The starting design was a 113-residue nanobody modelled against stage V sporulation protein S from Nonomuraea, where it sat mainly on the target's strands. The target sequence may represent one domain of that protein. The structures and outcomes described here all come from computation, and none has been checked by experiment.

Target: MQGLFVIYQKNSRRSYSGFTYLKMNLEQEFHMSEVANETVLRVSASSNASATAAAVAHAVYEGKKVSLRAIGAGAVNQAVKALAIAQSFVGSRGYSLTCRPGFATVPMPEQDVTAIVLHVIVDN

Starting design: DVQLQASGGGSVQAGGSLRLSCVASQNISTFEFMGWYRQVPGSQRERVALIENTRIEYAGSVEGRFTISRDNAKNSIYLQMNNLKPEDSAVYYCRAITRSSYWGQGTQVTVSS

Structure prediction before any mutation:
Amino acid sequence: MQGLFVIYQKNSRRSYSGFTYLKMNLEQEFHMSEVANETVLRVSASSNASATAAAVAHAVYEGKKVSLRAIGAGAVNQAVKALAIAQSFVGSRGYSLTCRPGFATVPMPEQDVTAIVLHVIVDN
Amino acid sequence: DVQLQASGGGSVQAGGSLRLSCVASQNISTFEFMGWYRQVPGSQRERVALIENTRIEYAGSVEGRFTISRDNAKNSIYLQMNNLKPEDSAVYYCRAITRSSYWGQGTQVTVSS
Repeated sequence: MQGLFVIYQKNSRRSYSGFTYLKMNLEQEFHMSEVANETVLRVSASSNASATAAAVAHAVYEGKKVSLRAIGAGAVNQAVKALAIAQSFVGSRGYSLTCRPGFATVPMPEQDVTAIVLHVIVDN
Repeated sequence: DVQLQASGGGSVQAGGSLRLSCVASQNISTFEFMGWYRQVPGSQRERVALIENTRIEYAGSVEGRFTISRDNAKNSIYLQMNNLKPEDSAVYYCRAITRSSYWGQGTQVTVSS
């Protein structure tokens, strides 16, 4: 949610859940990227799955498309864990999550790498 | 397919400036990545600058001297190159990544000492 800066908002003094704002820029901490009402979460092997899941849930609540982009097996594991956790977050509001896996090219400084992208599909 | 046309290369003295332009055949607001690369003969193509939405990255050797920018209305990206050095001499390529990766034709930049 670069938003989210976007986000900050109206209720500036609110008590955050530990995920939504943090001094660490959302784009930096969650490696978020937004294109036309879509949120891309960049997940690494060291990403916190619960924090990532909160970012997924937040995007779902805002009606935004969201995907998780992961390079390497450890990152993919964290992304899938995040989706499983996000389901428990959003299920109480009647949302059901699935995903469509795909590939994307990520232009790293020295060479391209292929990432797995998990496109989140929201059923309600 | 996306077609990219790069222009703005040329010869300049060290310390000078050039501005490269790259025009896309499609709406660039839908592209996941756009950027500039450069290559000297015998070397690998080097990433110079990259845009992903609002995130911008530069190669360390050009940071502070080069500025990438985007104009969605003109379907264009630019590379403003200031304080040019002879080691900046190369063929510069623009790139776009959507579902596929597309490259423009190169434009030569030559910096004389």

Numbering runs sequentially along each chain, without an antibody scheme. The binder's Phe33 (CDR1), Leu50 (CDR2) and Ile97 (CDR3) gathered around target Pro107, while its framework Arg47 hydrogen-bonded to that proline's backbone and lay against target Pro109. Binder Glu32, Glu52 and Arg95 supplied salt bridges. Each round applied substitutions to the running best and was compared with it.

Round 1 changed Phe33 to Asn and Asn53 to Arg. Phe33 had rested on target Val106 and Pro107, whereas Asn53, in CDR2, only grazed target Glu34 and Val35. The pair was predicted to impair binding severely, and no reliable pose emerged. A small polar amide probably covers a nonpolar patch poorly, although the two effects could not be separated.

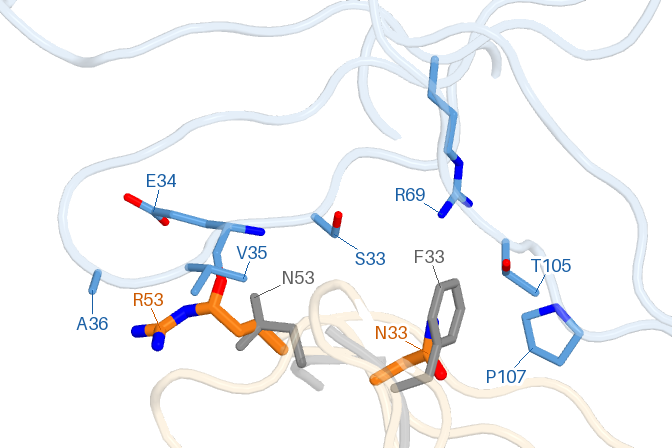
Phe33 to Asn and Asn53 to Arg near target Glu34, Val35 and Pro107, with old side chains gray, new ones orange and target residues blue. Each close-up shows one of several predicted models, with close polar atoms joined by dashes; the text counts only contacts that most of the models share.

Round 2 combined Asn53 to Ser, at that light contact, with Arg95 to Ser in CDR3, where the arginine had formed a salt bridge with target Asp112. The calculation strongly disfavored the variant and could not place it with confidence. Serine has neither the charge nor the reach for that bridge, which may account for the result.

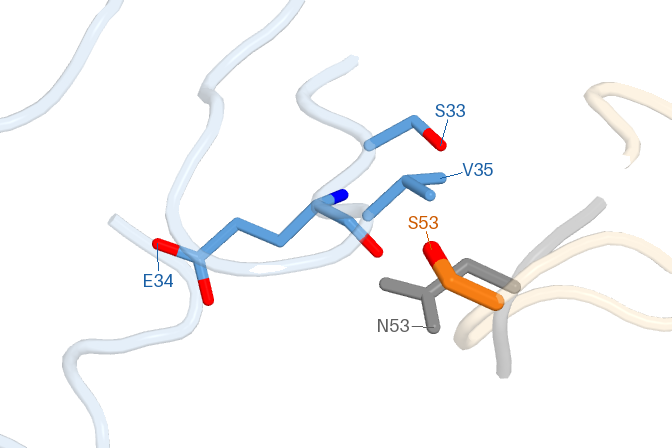
Asn53 to Ser near target Ser33, Glu34 and Val35, overlaid on the earlier pose.

In round 3, the same two residues were changed, Asn53 to Asp and Arg95 to His. This was predicted to be highly damaging, and the binder's position was uncertain. Histidine is shorter than arginine and mostly neutral, so it would probably pair poorly with target Asp112, while Asp53 might repel target Glu34.

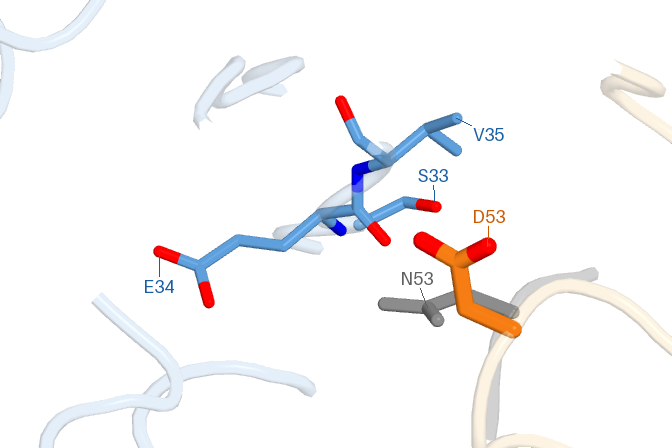
Asn53 to Asp near target Ser33, Glu34 and Val35, overlaid on the earlier pose.

Round 4 paired Phe33 to Asn with Arg95 to His, altering the contacts with target Val106, Pro107 and Asp112. Predicted binding was greatly impaired, with no dependable pose. Since Asn53 was retained, changes there were not needed to produce a loss of this size.

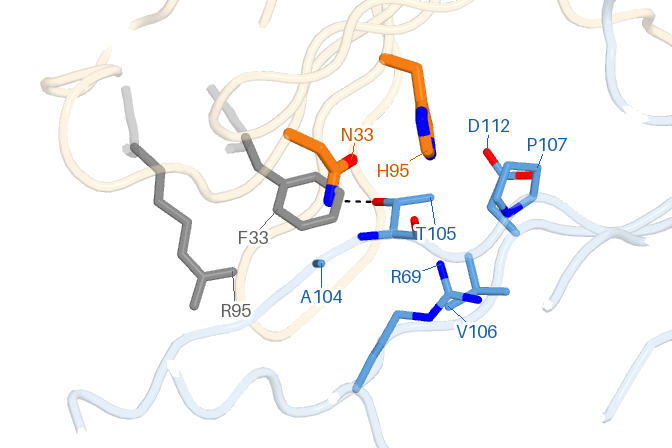
Phe33 to Asn and Arg95 to His near target Val106, Pro107 and Asp112.

Round 5 changed Phe33, on the target's Val106 and Pro107, to Val, and the peripheral Asn53 to Asp. The combination was heavily disfavored by the calculation, which found no convincing placement. Valine is nonpolar but may be too small to replace the ring; the added acid could also have contributed.

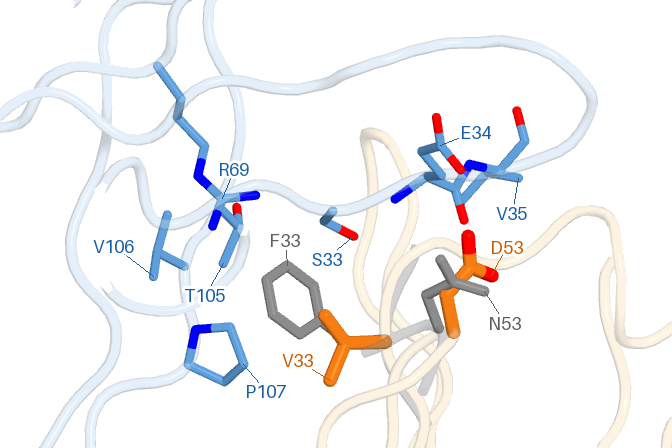
Phe33 to Val and Asn53 to Asp near target Glu34, Val106 and Pro107, overlaid on the earlier pose.

Round 6 reversed two CDR2 charges, Glu52 to Lys and Arg55 to Asp. Glu52 had bridged target Arg42 and Arg69, and Arg55 had lain against target Arg42 despite their like charges. The exchange was predicted to be very damaging and left the pose unresolved. Any relief of repulsion at position 55 was perhaps outweighed by putting lysine beside two arginines.

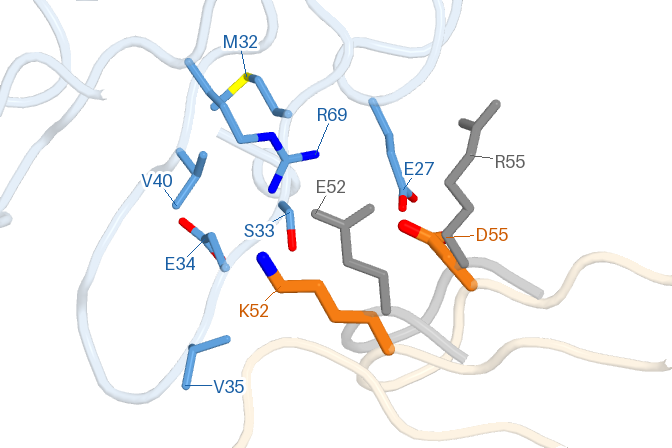
Glu52 to Lys and Arg55 to Asp near target Glu27, Ser33 and Arg69, overlaid on the earlier pose.

Round 7 changed the doubly bridged Glu52 to Gln and the lightly engaged Asn53 to Lys. The calculation disfavored these substitutions by a wide margin and gave no trustworthy complex. Glutamine keeps roughly the shape of glutamate, suggesting a role for the negative charge, though Lys53 confounded the comparison.

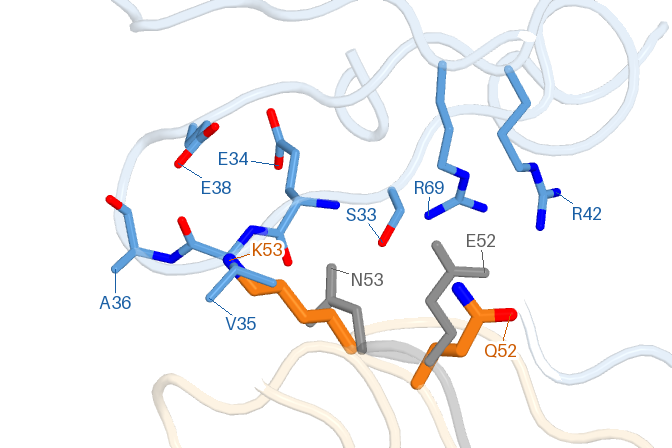
Glu52 to Gln and Asn53 to Lys near target Glu34, Arg42 and Arg69, overlaid on the earlier pose.

Round 8 introduced Thr30 to Tyr, Asn53 to Glu and Ile97 to Thr. Thr30, in CDR1, had no consistent target contact and Asn53 little, but Ile97 had packed against target Thr105 and Pro107. The set was predicted to impair binding, though less drastically than the preceding ones. No pose was secure, and reduced nonpolar surface at position 97 was one possible cause.

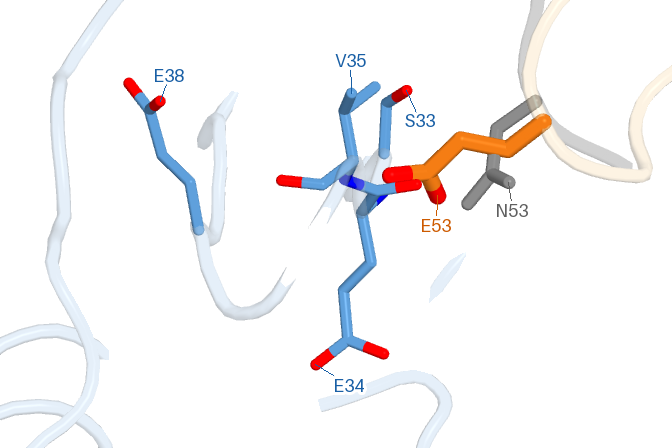
Asn53 to Glu near target Glu34, Val35 and Glu38, overlaid on the earlier pose.

Round 9 changed Glu32 to Gln, Leu50 to Thr and Thr54 to Ser. The original residues had, respectively, bridged target Arg69, rested on target Pro107 and brushed target Glu27. A large impairment of binding was predicted, without a credible pose. Shortening Leu50 may have uncovered the proline, but no substitution was isolated.

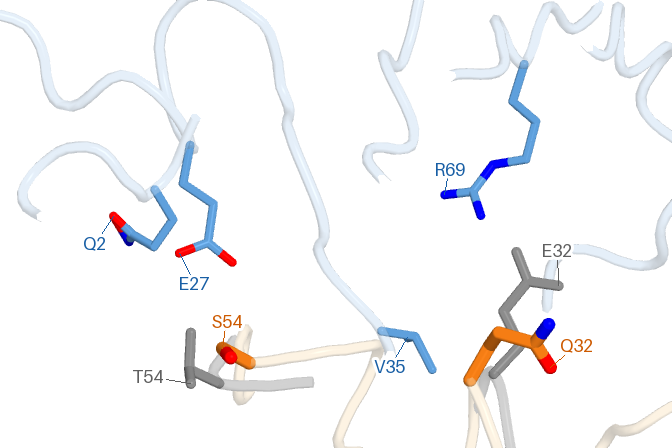
Glu32 to Gln and Thr54 to Ser near target Glu27, Val35 and Arg69, overlaid on the earlier pose.

Round 10 combined Phe33 to Ile, at target Val106 and Pro107, with Asn53 to Lys, beside target Glu34. The variant was strongly disfavored by the calculation and lacked a well-defined placement. A branched side chain may not reproduce the flat face of phenylalanine, or lysine may fit poorly at position 53.

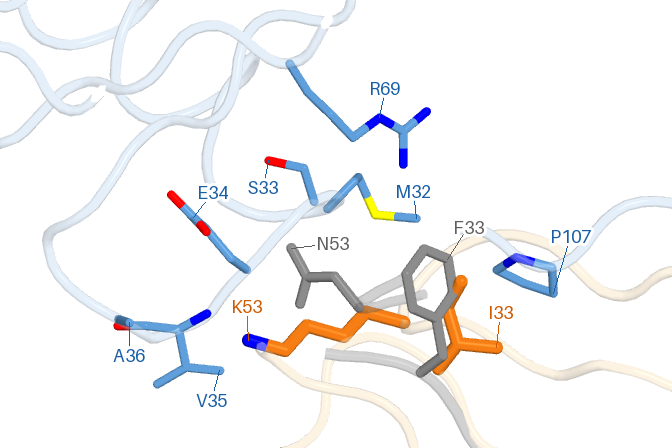
Phe33 to Ile and Asn53 to Lys near target Glu34, Val35 and Pro107.

In round 11, Asn53 was changed to Asp at the edge of the interface, and Arg95, the partner of target Asp112, to Asn. Together they were predicted to be severely damaging, and the docking was unreliable. As with serine and histidine, loss of the positive charge at position 95 was a plausible explanation.

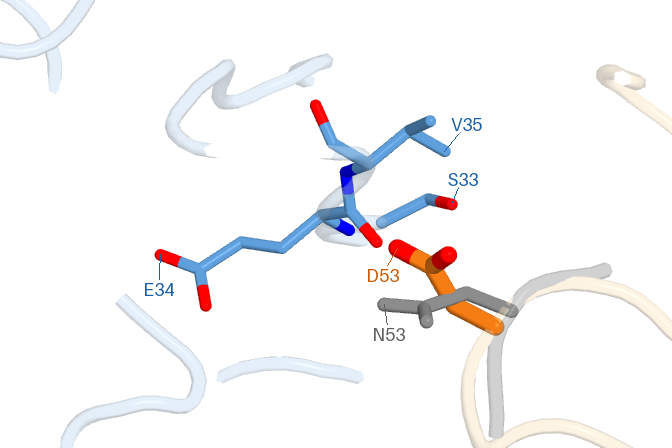
Asn53 to Asp near target Ser33, Glu34 and Val35, overlaid on the earlier pose.

Round 12 made two conservative substitutions, Phe33 to Ile at the target's nonpolar patch and Glu52 to Asp at its arginine pair. These were predicted to impair binding greatly, with no firm pose. Because nonpolar character and charge were both preserved, shape or reach probably mattered at one or both positions.

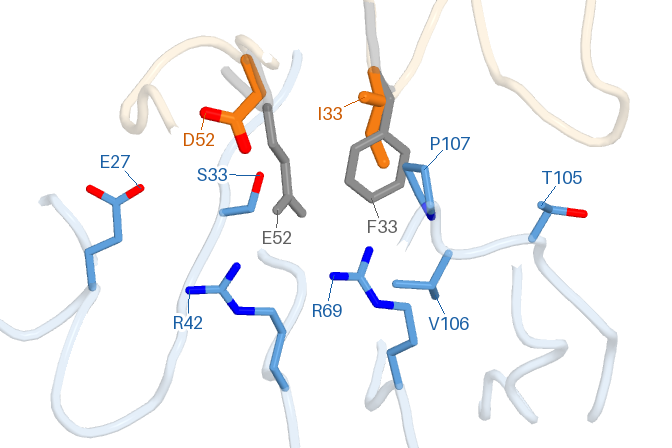
Phe33 to Ile and Glu52 to Asp near target Arg42, Arg69 and Pro107, overlaid on the earlier pose.

Round 13 changed Glu32 to Arg, Asn53 to Gly and Thr54 to Arg. Glu32 had bridged target Arg69, while the other two made only glancing contact, Asn53 with target Glu34 and Val35 and Thr54 with target Glu27. The set was predicted to improve binding and became the running best.

The pose shifted. Arg32 formed a salt bridge with target Glu38, hydrogen-bonded to target Ser33 and lay along target Val35 and Val40. Arg54 bridged target Glu27, and Gly53 remained marginal. These gains apparently outweighed placing Arg32 near the positive target Arg69 and losing the bridge from binder Glu52 to target Arg42. Glycine may have eased the loop's adjustment, but the credit belonged to the three jointly.

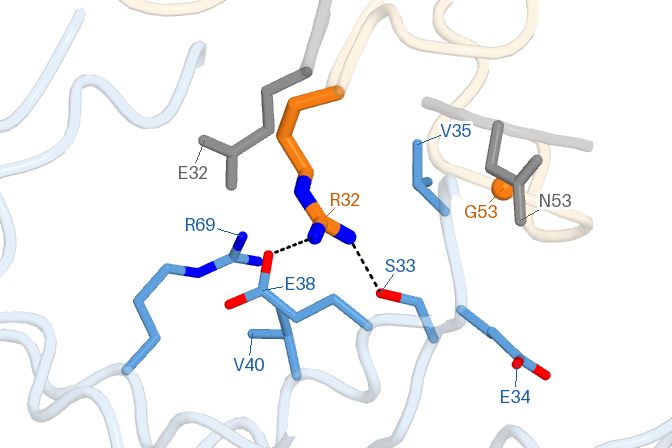
Glu32 to Arg and Asn53 to Gly near target Ser33, Val35, Glu38, Val40 and Arg69.

On this new background, round 14 changed Glu52 to Ser, Arg55 to His and Glu57 to Asp, all in CDR2. Glu52 had touched target Ser33 and bridged target Arg69, Arg55 had lain against target Arg42, and Glu57 had no persistent contact. The calculation strongly disfavored the variant and left its placement in doubt. Removal of the Glu52 bridge was a likely contributor.

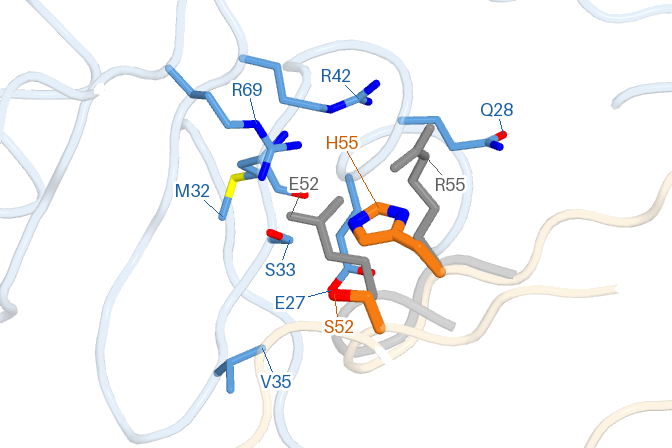
Glu52 to Ser and Arg55 to His near target Ser33, Arg42 and Arg69, overlaid on the earlier pose.

Round 15 changed Arg32 to Val and Glu52 to Gln, the salt-bridge partners of target Glu38 and Arg69, respectively. This was predicted to be highly damaging, and no convincing complex formed. Neither replacement is charged, and valine could not supply the arginine's hydrogen bond to target Ser33, so several polar contacts were probably forfeited.

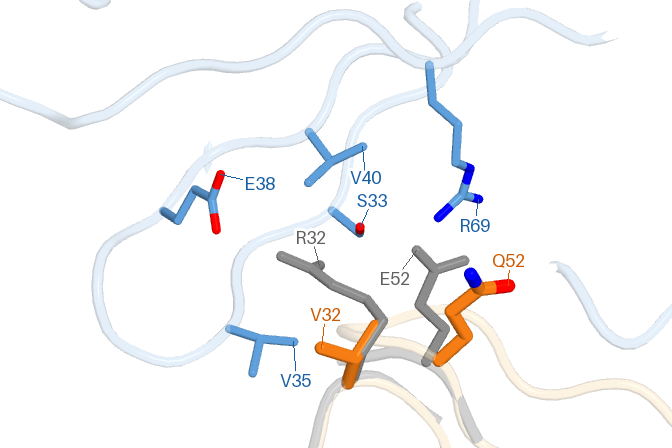
Arg32 to Val and Glu52 to Gln near target Ser33, Glu38 and Arg69, overlaid on the earlier pose.

Round 16 changed Glu52, which contacted target Ser33 and Arg69, to Ser, and returned Gly53, which skimmed target Glu34 and Val35, to Asn. Binding was predicted to be greatly impaired. The binder adopted a different pose in which neither new residue kept a consistent contact, suggesting that this part of CDR2 helped set the orientation.

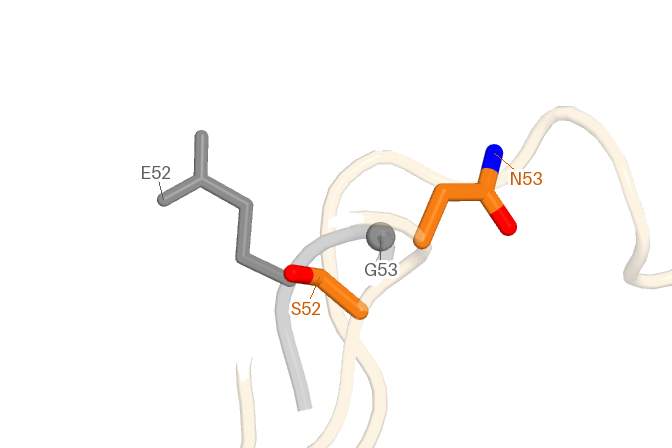
Glu52 to Ser and Gly53 to Asn, with the old binder overlaid on the new pose and no target residue near enough to draw.

Round 17 changed Thr30 to Phe and Arg54 to Lys. Thr30 had by then been grazing target Val35 and Ala36, and Arg54 had bridged target Glu27. The pair was favored by the calculation and became the running best.

Phe30 packed against target Ala36, whereas Lys54 made only faint contact with target Glu27, so that bridge appeared dispensable. Binder Arg32 gained a hydrogen bond to the backbone of target Glu38, and binder Phe33 exchanged contact with target Val106 for contact with target Arg69. Added nonpolar packing plausibly helped, although Phe30 was not tried alone.

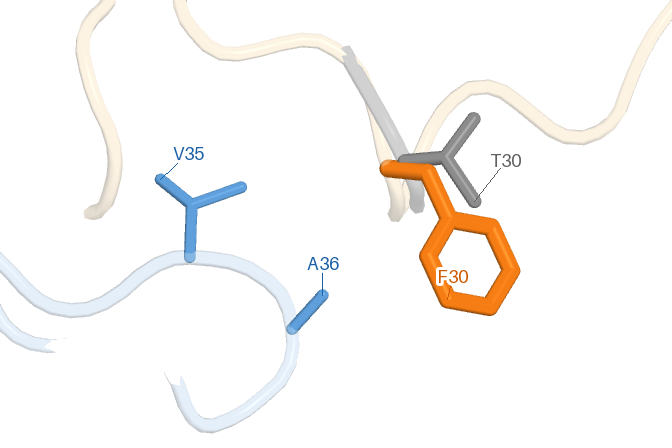
Thr30 to Phe near target Val35 and Ala36.

Round 18 introduced Ser29 to Ala, Phe30 to Glu and Leu50 to Asp. Ser29, in CDR1, had brushed target Val35 and Ala36, Phe30 had covered that alanine, and Leu50 had rested on target Pro107. The calculation heavily disfavored the set and yielded no reliable pose. Burying carboxylates at two nonpolar contacts would probably be costly.

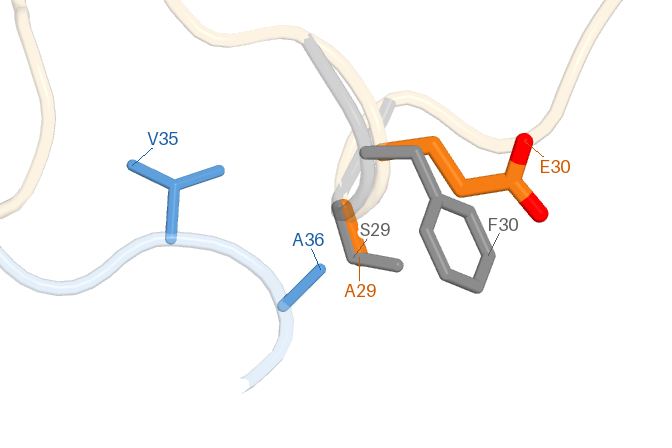
Ser29 to Ala and Phe30 to Glu near target Val35 and Ala36, overlaid on the earlier pose.

Round 19 changed Phe30, on target Ala36, to Arg, and Gly53, beside target Glu34 and Val35, to Ala. The substitutions were predicted to be very damaging. In a shifted pose, Arg30 only grazed target Val35, Ala53 had no lasting contact, and binder Phe33 and Arg55 both left target Arg69. Loss of the ring, crowding by the new methyl group, or both could have moved the binder.

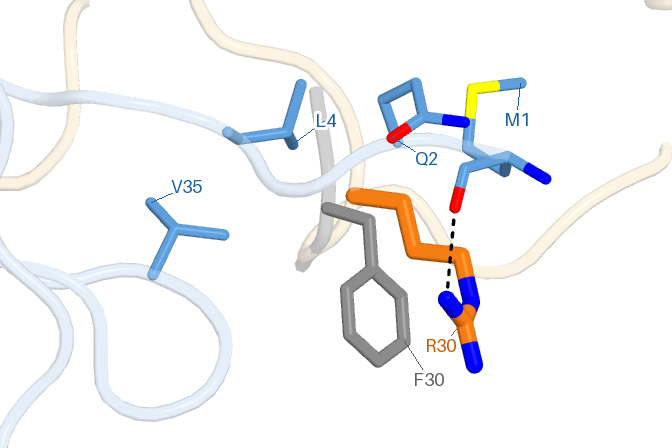
Phe30 to Arg near target Met1, Leu4 and Val35, with the old binder overlaid on the new pose.

The best design overall came from round 17 and carried Thr30 to Phe, Glu32 to Arg, Asn53 to Gly and Thr54 to Lys. It was predicted to improve binding greatly over the start, although its modelled interface was only moderately confident.

Final design: DVQLQASGGGSVQAGGSLRLSCVASQNISFFRFMGWYRQVPGSQRERVALIEGKRIEYAGSVEGRFTISRDNAKNSIYLQMNNLKPEDSAVYYCRAITRSSYWGQGTQVTVSS

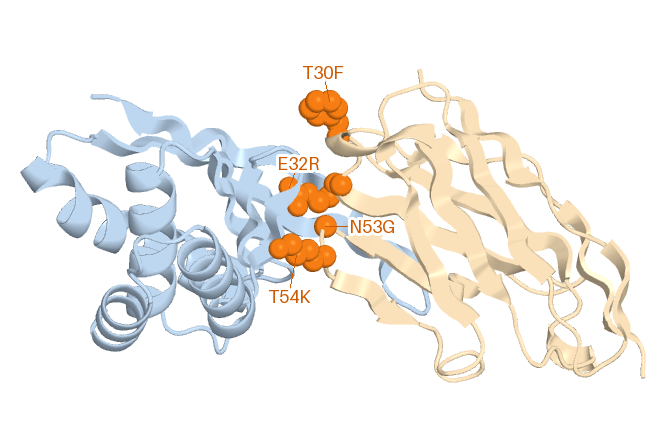
The whole final complex, with the target pale blue, the binder pale orange and side chains that differ from the start as orange spheres.

With the caveat that no substitution was examined singly, the predictions favored nonpolar cover for target Pro107 from binder Phe33, Leu50 and Ile97, alongside the hydrogen bond from binder Arg47, which was never varied. They favored three charge pairs: binder Arg32 with target Glu38, binder Glu52 with target Arg69, and binder Arg95 with target Asp112. At the periphery, the preferred combination had phenylalanine at binder position 30 against target Ala36 and glycine at 53, with no apparent need for a salt bridge from 54. The changes to avoid, on these predictions, were smaller or polar side chains around target Pro107, charged residues at binder position 30, loss of the arginine at 32 or 95, and any shortening, neutralization or charge reversal of binder Glu52.